# Mutating an antibody Fv against a DUF493 protein

A lysine stands out on one strand of this target, a DUF493 domain-containing protein from Chloroflexota. With a nearby arginine, it puts positive charge on a sheet that also exposes hydrophobic and polar side chains.

Target sequence: MTEVDKSELRYPIVFPIKVIGLDEPDFEDFAVEIVRRHVPELLEENILSRLSSGEKYRSVSFQFIAESRAQVDELYAELTSHKRVLMIL

Starting Fv: VH: QVQLVQSGAEVKKPGASVKVSCKASGYTFLHSVMEWVRQAPRQGLEWMGEINNYSGDTRLNQKFKDRVTMTRDTSTSTVYMELSSLRSEDTAVYYCARNLQTLIGDYWGQGTLVTVSS VL: DIVMTQTPLSLSVTPGQPASISCRSSQSLLQPDFDSLLYWYLHKPGQPPQLLIYEASYRFSGVPDRFSGSGSGTDFTLKISRVEAEDVGVYYCMQSYQMPYTFGGGTKVEIK

Backbone model:
């Protein structure tokens, strides 16, 4: 896993994030709800959900305009506070 | 529906420049990246670079670094690729292709034939 | 640069029979989430390329289920379970793991 140094990014930018967890019936909706709290303008076309080749993990990708480091930091903090979130890329 | 409409074919002399446009519609232009890919006659596909439509920042194939400029006009949702100091080996069809999420090339422009002849 | 090697260079296939195309990268394309940044495109004569498979194994929307991608790391395969006339063209793999993005040399598929 390659960690992106958020402090080196020049905001605002188009920011990609991938949220990974076990494939449970509501994992996609769970991840989307969290991201929408921090990115209320999130569009459906900027969400891509897919099941891993082993059919065990669900990967939900988001791409949005991040306005500041604070916005990104707050999003990461909320995502990582949930045990259902196994990995963020 | 998503469309990428490119400018028409061009014939250029060696040493000239060409600027190909790619007008996007049917989606949120700013939230995506645009790739540029070319194919010379009887050759494979070659990636030229990409532009972030929001910031205007580019990442270019170093093969072309001093000869390629990519820009966009956010008011018209149009991306431009300009190739300078043209050579006969730059004769190719030039494509724009959308990159949205991890879907690289989910939609392509129709291609623009650029012919460089003396 | 990552070198992408496709085999075979061409295939001549009887309609309804399977086809298999191999793509090998000079270094691993594997991400921490076990997806590989490997793509498959079909370039039909007179049309722009079209995306078939993204991240090695995910079929793009609208692509028939006779197309499947597999493999991980450095060795990848595109399979067509039953080749149809509309599948004729040149197939390319591409990696987006590292700049510059690079394509394989292509595999031409023909009906015999």
């Amino acid at each position: 896993m390659t960690e992106v140094d958020k402090s080196e990014l020049r905001y605002p930018i188009v920011f990609p994030i991938k949220v990974i967890g076990l494939d449970e019936p509501d994992f996609e909706d769970f991840a989307v709800e969290i991201v929408r709290r921090h990115v209320p303008e999130l569009l459906e076309e900027n969400i891509l959900s897919r099941l891993s080749s082993g059919e065990k993990y669900r990967s939900v990708s988001f791409q949005f305009i991040a306005e500041s480091r604070a916005q990104v930091d707050e999003l990461y903090a909320e995502l990582t506070s949930h045990k259902r979130v196994l990995m963020i890329l | 529906q998503v469309q990428l409409v490119q400018s028409g074919a061009e014939v250029k002399k060696p040493g000239a420049s060409v600027k190909v446009s790619c007008k996007a519609s049917g989606y949120t232009f700013l939230h995506s990246v645009m790739e540029w890919v070319r194919q010379a006659p009887r050759q494979g596909l070659e990636w030229m670079g990409e532009i972030n439509n929001y910031s205007g920042d580019t990442r270019l194939n170093q093969k072309f670094k001093d000869r390629v400029t990519m820009t966009r006009d956010t008011s018209t949702s149009t991306v431009y690729m300009e190739l300078s100091s043209l050579r006969s080996e730059d004769t190719a069809v030039y494509y724009c292709a959308r990159n949205l999420q991890t879907l690289i090339g989910d939609y392509w422009g129709q291609g623009t034939l650029v012919t460089v002849s003396s | 640069d990552i070198v992408m090697t496709q085999t075979p260079l061409s295939l001549s296939v009887t309609p309804g029979q399977p086809a298999s195309i191999s793509c090998r990268s000079s270094q691993s394309l594997l991400q921490p989430d076990f997806d590989s940044l490997l793509y498959w495109y079909l370039h039909k004569p007179g049309q722009p390329p079209q995306l078939l498979i993204y991240e090695a194994s995910y079929r793009f929307s609208g692509v028939p289920d006779r197309f499947s991608g597999s493999g991980s790391g450095t060795d990848f395969t595109l399979k067509i379970s039953r080749v149809e006339a509309e599948d004729v063209g040149v197939y390319y793999c591409m990696q987006s793991y590292q700049m510059p993005y690079t394509f394989g040399g292509g595999t031409k598929v023909e009906i015999k």

Every structure and binding outcome here was predicted by computation, and none was measured. H: and L: mark the binder's heavy and light chains, and unprefixed residues belong to the target. Numbering is sequential along each chain. The starting Fv was the current lead until a variant beat it.

## H:Tyr27Ile and L:Tyr58Ile

In CDR-H1, H:Tyr27 grazed Glu45, while L:Tyr58 in CDR-L2 lay against Arg50 and Leu51 and hydrogen-bonded to the Leu51 backbone. The variant showed reduced predicted binding. No reliable complex emerged. Isoleucine lacks the hydroxyl and flat ring that probably suited that site, though either mutation could have been responsible.

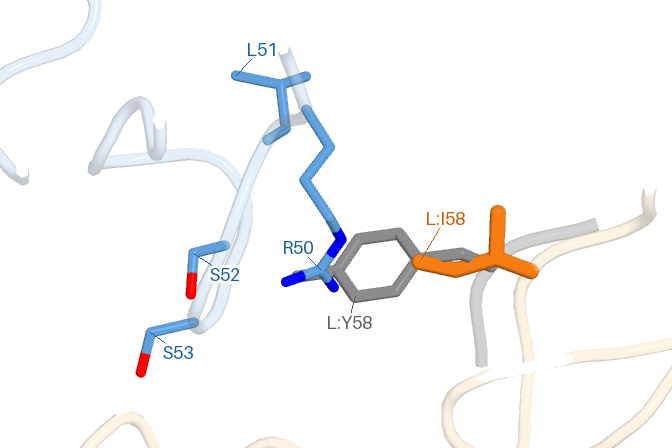
L:Tyr58Ile, with the old side chain gray, the new one orange, and target Arg50, Leu51, Ser52 and Ser53 blue. The close-ups each come from a single predicted structure, whose polar contacts are dashed; the text follows the consensus of the predictions, so the two can differ.

## L:Glu55Gln

L:Glu55 in CDR-L2 formed salt bridges with Lys18 and Arg50. The glutamine variant was predicted to be a worse binder than the current lead, and its placement was uncertain. Glutamine keeps the size but drops the charge, suggesting that this basic patch needed an acid.

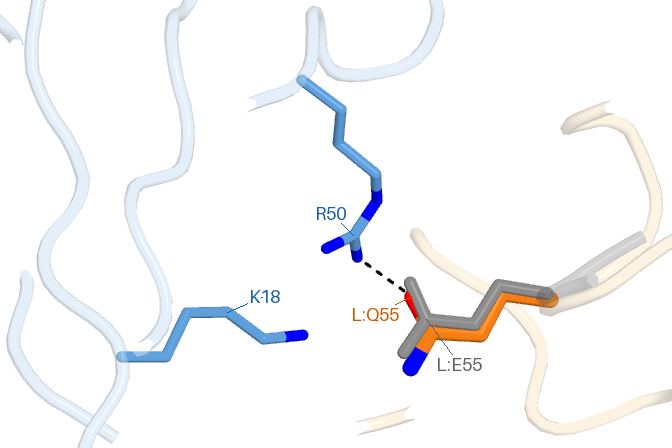
L:Glu55Gln beside target Lys18 and Arg50.

## H:Asn52Met and H:Leu100Tyr

H:Asn52 in CDR-H2 rested on Val14, and H:Leu100 in CDR-H3 brushed Glu45, Asn46 and Gln63. Grafting both mutations onto the current lead loosened its modelled grip. Added bulk may have crowded either site, but there was no dependable structure to check.

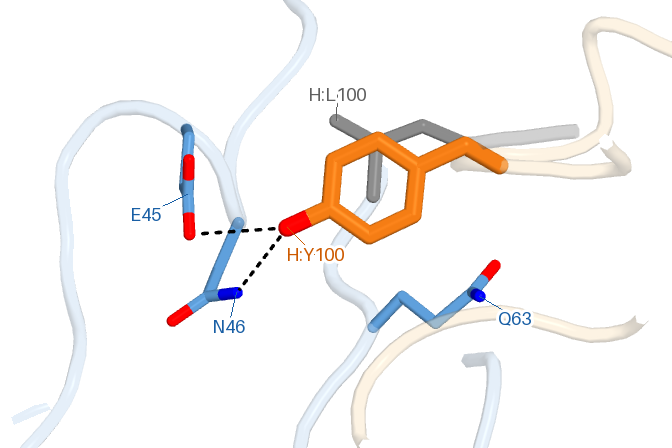
H:Leu100Tyr near target Glu45, Asn46 and Gln63.

## H:Thr28Arg and H:Leu103Ile

H:Thr28 in CDR-H1 touched Leu43 and hydrogen-bonded to Glu45 through both backbone and side chain. H:Leu103 in CDR-H3 sat on Leu48. This variant showed weaker computed binding, with no convincing pose. Arginine might seem a natural partner for Glu45, but losing threonine's short hydrogen bond, or reshaping the Leu48 contact, may have cost more.

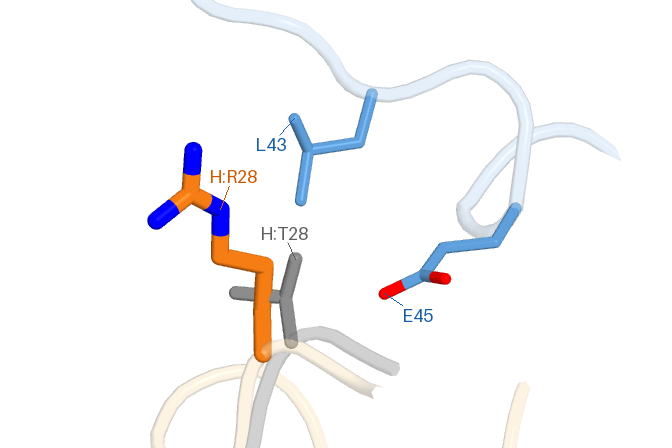
H:Thr28Arg beside target Leu43 and Glu45.

## H:Tyr27Lys and L:Pro32Met

H:Tyr27 lay at the fringe of Glu45, and L:Pro32 in CDR-L1 contacted Met1 and Leu89. The variant was a worse predicted binder than the current lead. It could not be placed confidently. Both variants that replaced H:Tyr27 fell behind, hinting that its ring supported the loop, although neither isolated it.

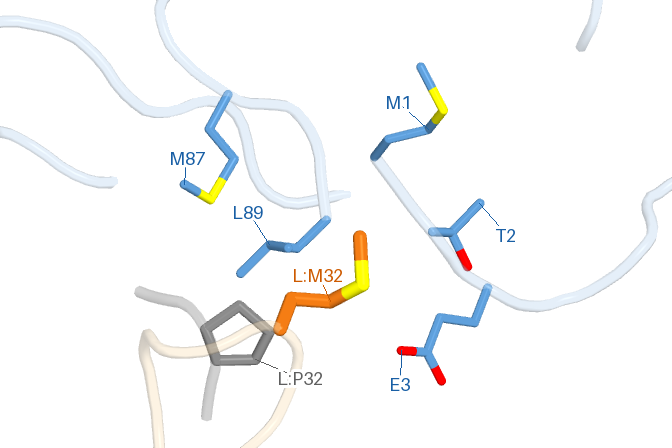
L:Pro32Met with target Met1, Met87 and Leu89.

## L:Tyr58Glu

This mutation removed the ring that lay on Arg50 and Leu51. Grafting it onto the current lead weakened the predicted hold and left no trustworthy pose. A possible charge pair with Arg50 apparently could not replace tyrosine's packing and its hydrogen bond to the target backbone.

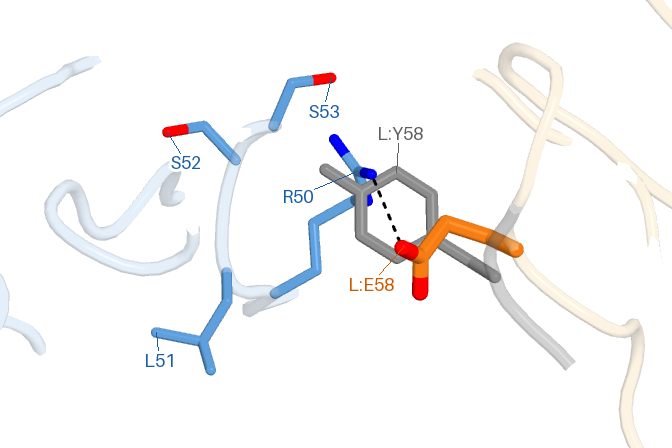
L:Tyr58Glu alongside target Arg50 through Ser53.

## H:Gln101Phe and L:Pro32Met

H:Gln101 in CDR-H3 nestled among Asn46, Leu48, Ser61, Phe62 and Gln63, hydrogen-bonding to the Asn46 backbone and, through its own backbone, to Gln63. L:Pro32 touched Met1 and Leu89. The variant showed essentially unchanged predicted binding and was not kept.

H:Phe101 retained the packing and the Gln63 bond and added Ile47, but lost the Asn46 bond. L:Met32 held only Leu89. L:Phe34 reached Ile20, while L:Asp33 lost its Lys18 salt bridge and its contacts with Ile20 and Leu89. Gains and losses may have cancelled.

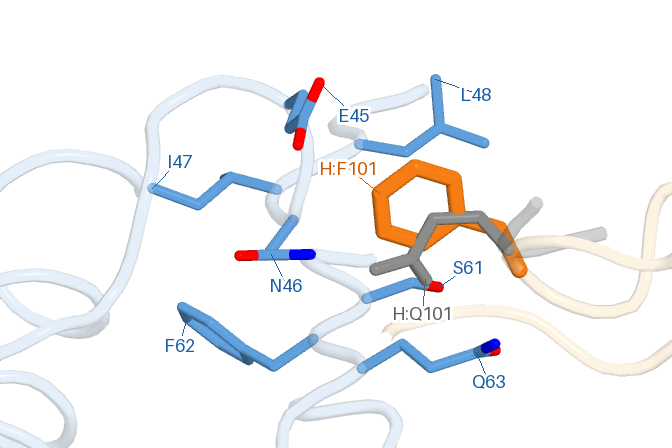
H:Gln101Phe among target Asn46, Ile47, Leu48, Ser61, Phe62 and Gln63.

## H:Thr28Asp and H:Thr102Asn

H:Thr28 hydrogen-bonded to Glu45, while H:Thr102 in CDR-H3 only skimmed Leu48 and Arg50. The variant was computed to be a poorer binder than the current lead, with no well-defined complex. Aspartate could have repelled Glu45, though the asparagine may have contributed too.

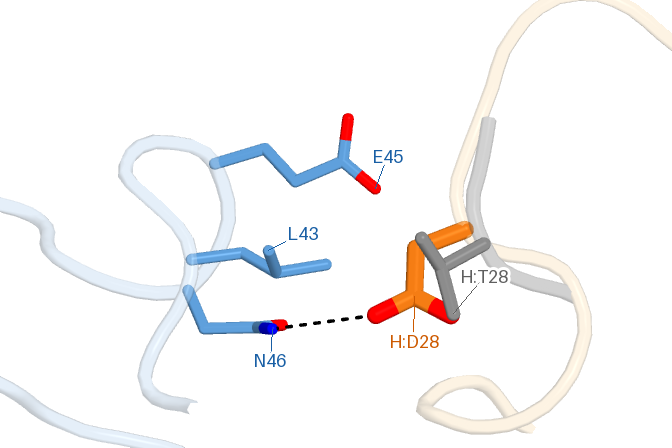
H:Thr28Asp near target Leu43, Glu45 and Asn46.

## H:Gln101Gly and L:Phe34Gly

H:Gln101 spanned the surface from Asn46 to Gln63, whereas L:Phe34 in CDR-L1 had no persistent target contact. Grafting in both glycines greatly tightened the predicted grip, and this variant became the current lead.

H:Gly101 kept only its backbone bond to Gln63, and L:Gly34 made no steady contact. However, the H:Asn99 backbone now bonded to Gln63, and H:Thr102 settled on Leu48 and bonded to Ser61. Glycine probably let CDR-H3 fit the sheet more closely, but the two mutations were never separated.

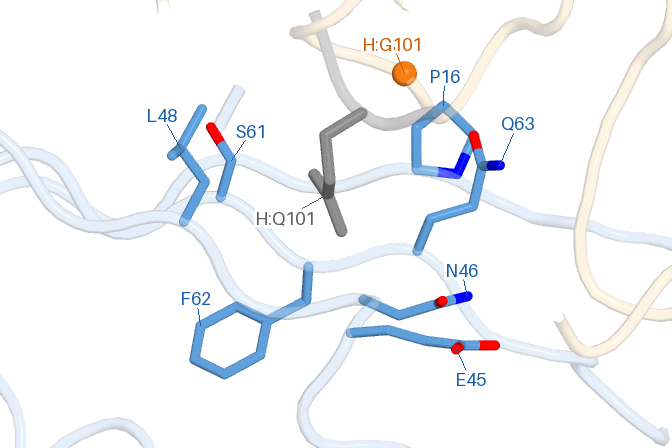
H:Gln101Gly with target Asn46, Leu48, Ser61 and Gln63.

## L:Pro32Leu

In the current lead, L:Pro32 lay against Met87 and Leu89. The leucine variant showed reduced binding in the prediction. It kept Leu89 but lost Met87, while L:Tyr54 gained contact with Arg50. Proline's compact, rigid ring likely fitted this hydrophobic patch better.

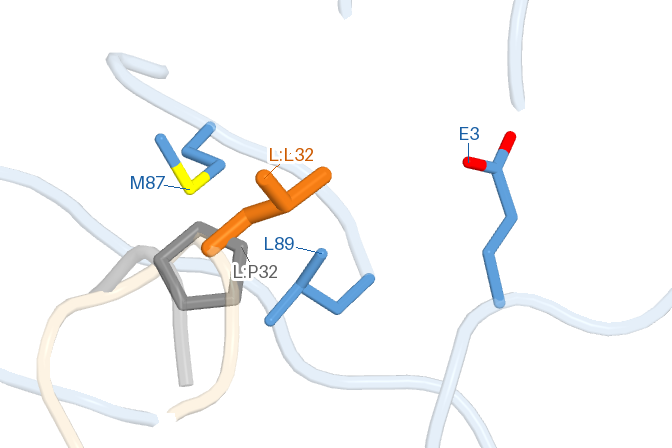
L:Pro32Leu beside target Glu3, Met87 and Leu89.

## H:Thr102Trp and L:Gln31Ile

H:Thr102 touched Leu48 and bonded to Ser61, and L:Gln31 in CDR-L1 touched Leu89 and bonded to Lys18. The variant was a far worse predicted binder than the current lead.

H:Trp102 kept the Ser61 bond but left Leu48 to lean on Ile17, Lys18 and Ser61. L:Ile31 retained only Leu89, and L:Tyr54 picked up Arg50. Lys18 thus lost a polar partner and gained a bulky neighbour, plausibly a poor trade for a charged group.

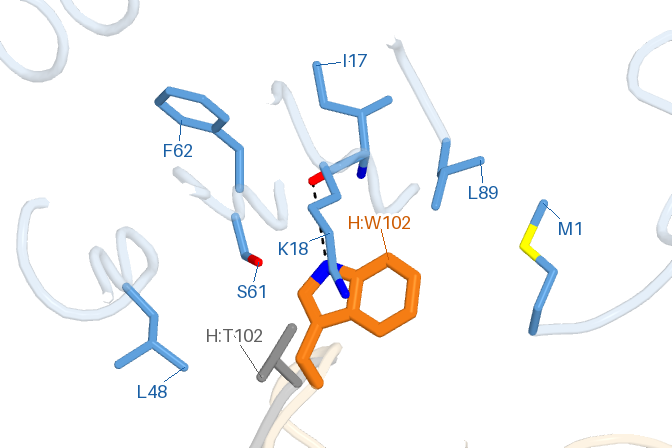
H:Thr102Trp among target Ile17, Lys18, Leu48 and Ser61.

## H:Arg59Ile and L:Tyr54Met

H:Arg59 in CDR-H2 grazed Met1 and Val4, and the framework residue L:Tyr54 covered Leu48. Adding these mutations to the current lead loosened its computed grip. L:Met54 still reached Leu48, while H:Ile59 made no lasting contact. L:Asp35 exchanged its Lys18 salt bridge for hydrogen bonds to Ser53, which may explain the decline.

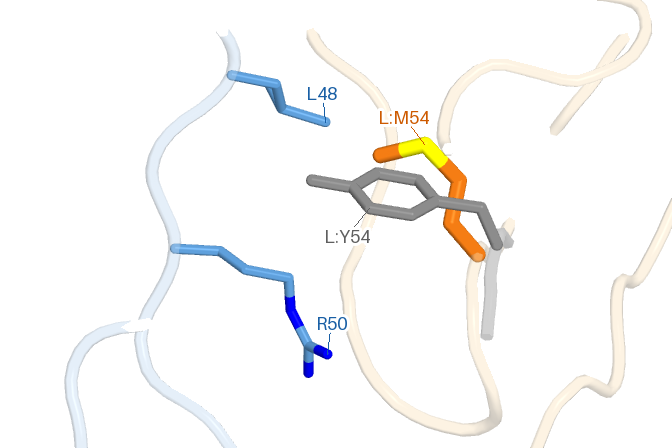
L:Tyr54Met beside target Leu48 and Arg50.

## H:Asn52Asp

H:Asn52 now contacted Ile13 and Val14 and bonded to the Val14 backbone. The aspartate variant showed improved predicted binding and became the current lead. H:Asp52 kept both Val14 interactions but released Ile13, and H:Val33 joined in against Val14. A carboxylate of the same size may have accepted the backbone hydrogen bond more strongly.

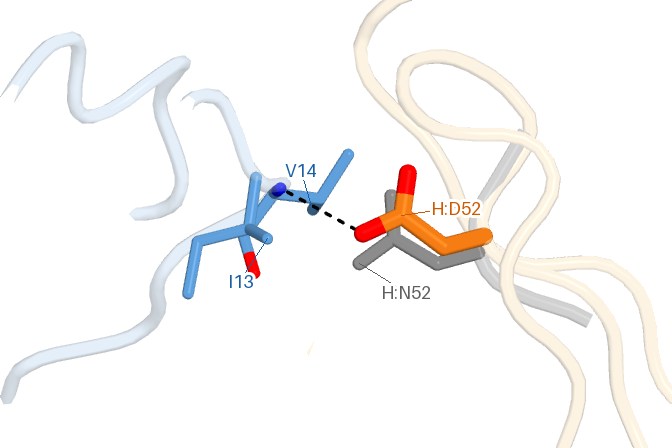
H:Asn52Asp next to target Ile13 and Val14.

## H:Asp52Glu and L:Pro32Leu

H:Asp52 held Val14, and L:Pro32 met Met87 and Leu89. This variant was predicted to be a much worse binder than the current lead. H:Glu52 preserved the Val14 interactions, but L:Leu32 lost Met87, H:Val33 left Val14, and H:Asn99 lost its Gln63 bond. The leucine had already hurt on its own, and glutamate's extra length may have displaced the heavy-chain loops as well.

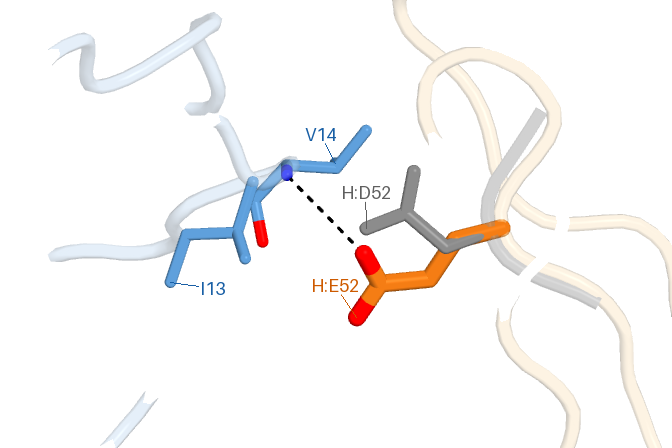
H:Asp52Glu with target Ile13 and Val14.

## H:Asp52Lys

This mutation reversed the charge of the residue bonded to the Val14 backbone. Grafting it onto the current lead weakened the expected grip. H:Lys52 still bonded there but leaned on Ile13 instead, and H:Val33 lost Val14. Either length or charge could have disturbed the fit.

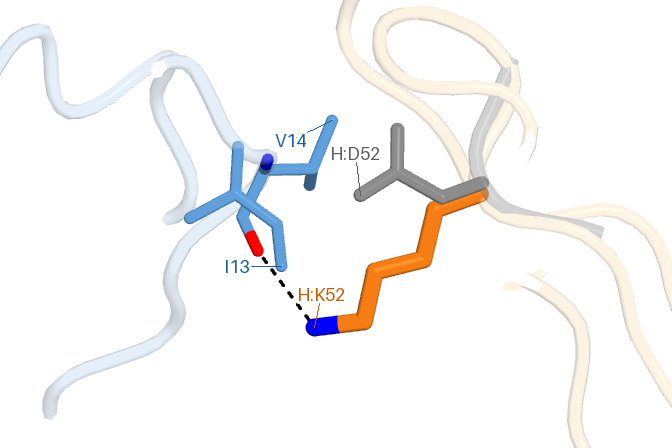
H:Asp52Lys near target Ile13 and Val14.

## H:Leu30Thr and L:Met99Phe

H:Leu30 in CDR-H1 lightly touched Val14 and Ile65, and L:Met99 in CDR-L3 had no stable contact. The variant was a better predicted binder than the current lead and replaced it.

H:Thr30 stayed peripheral, while L:Phe99 lay against Thr2 and Val4. L:Leu37 reached Met1, the L:Ser96 backbone bonded to Thr2, and L:Gln31 switched its hydrogen bond from Lys18 to the Met1 backbone. The ring may have helped secure the target's N-terminus, though neither mutation was tested alone.

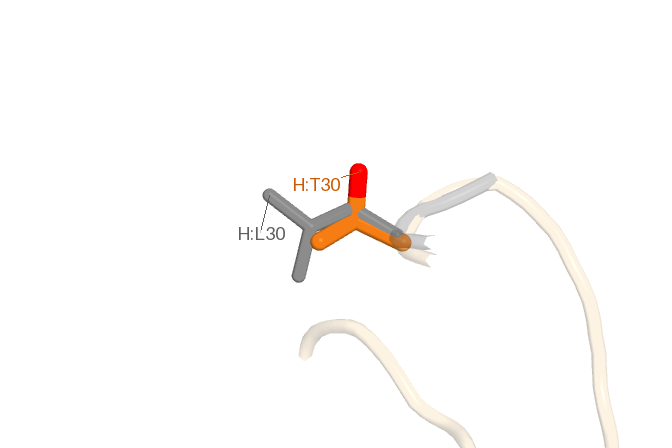
H:Leu30Thr, with no target residue close enough to draw.

## The resulting Fv and the target's preferences

The best design carried H:Leu30Thr, H:Asn52Asp, H:Gln101Gly, L:Phe34Gly and L:Met99Phe. It was predicted to bind far better than the start, with a confidently modelled interface.

Final Fv: VH: QVQLVQSGAEVKKPGASVKVSCKASGYTFTHSVMEWVRQAPRQGLEWMGEIDNYSGDTRLNQKFKDRVTMTRDTSTSTVYMELSSLRSEDTAVYYCARNLGTLIGDYWGQGTLVTVSS VL: DIVMTQTPLSLSVTPGQPASISCRSSQSLLQPDGDSLLYWYLHKPGQPPQLLIYEASYRFSGVPDRFSGSGSGTDFTLKISRVEAEDVGVYYCMQSYQFPYTFGGGTKVEIK

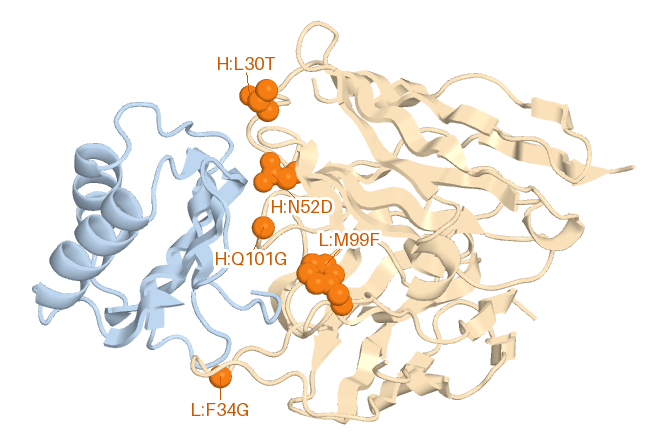
The final complex, with the target pale blue, the binder pale orange and side chains that differ from the start as orange spheres.

The predictions favored acids facing the basic patch, with L:Asp33, L:Asp35 and L:Glu55 at Lys18, and L:Glu55 also at Arg50. Around these, they favored the L:Tyr58 ring on Arg50, L:Pro32 on Met87 and Leu89, and probably an aromatic L:Phe99 by the N-terminus.

On the heavy chain, they favored short polar side chains: H:Thr28 at Glu45, H:Asp52 at the Val14 backbone and H:Thr102 at Ser61. The backbones of H:Asn99 and H:Gly101 held Gln63, while H:Leu103 and L:Tyr54 covered Leu48. They argued against neutralizing L:Glu55, removing the L:Tyr58 ring or replacing L:Pro32 with leucine and, mostly from paired mutations, against enlarging those short heavy-chain residues.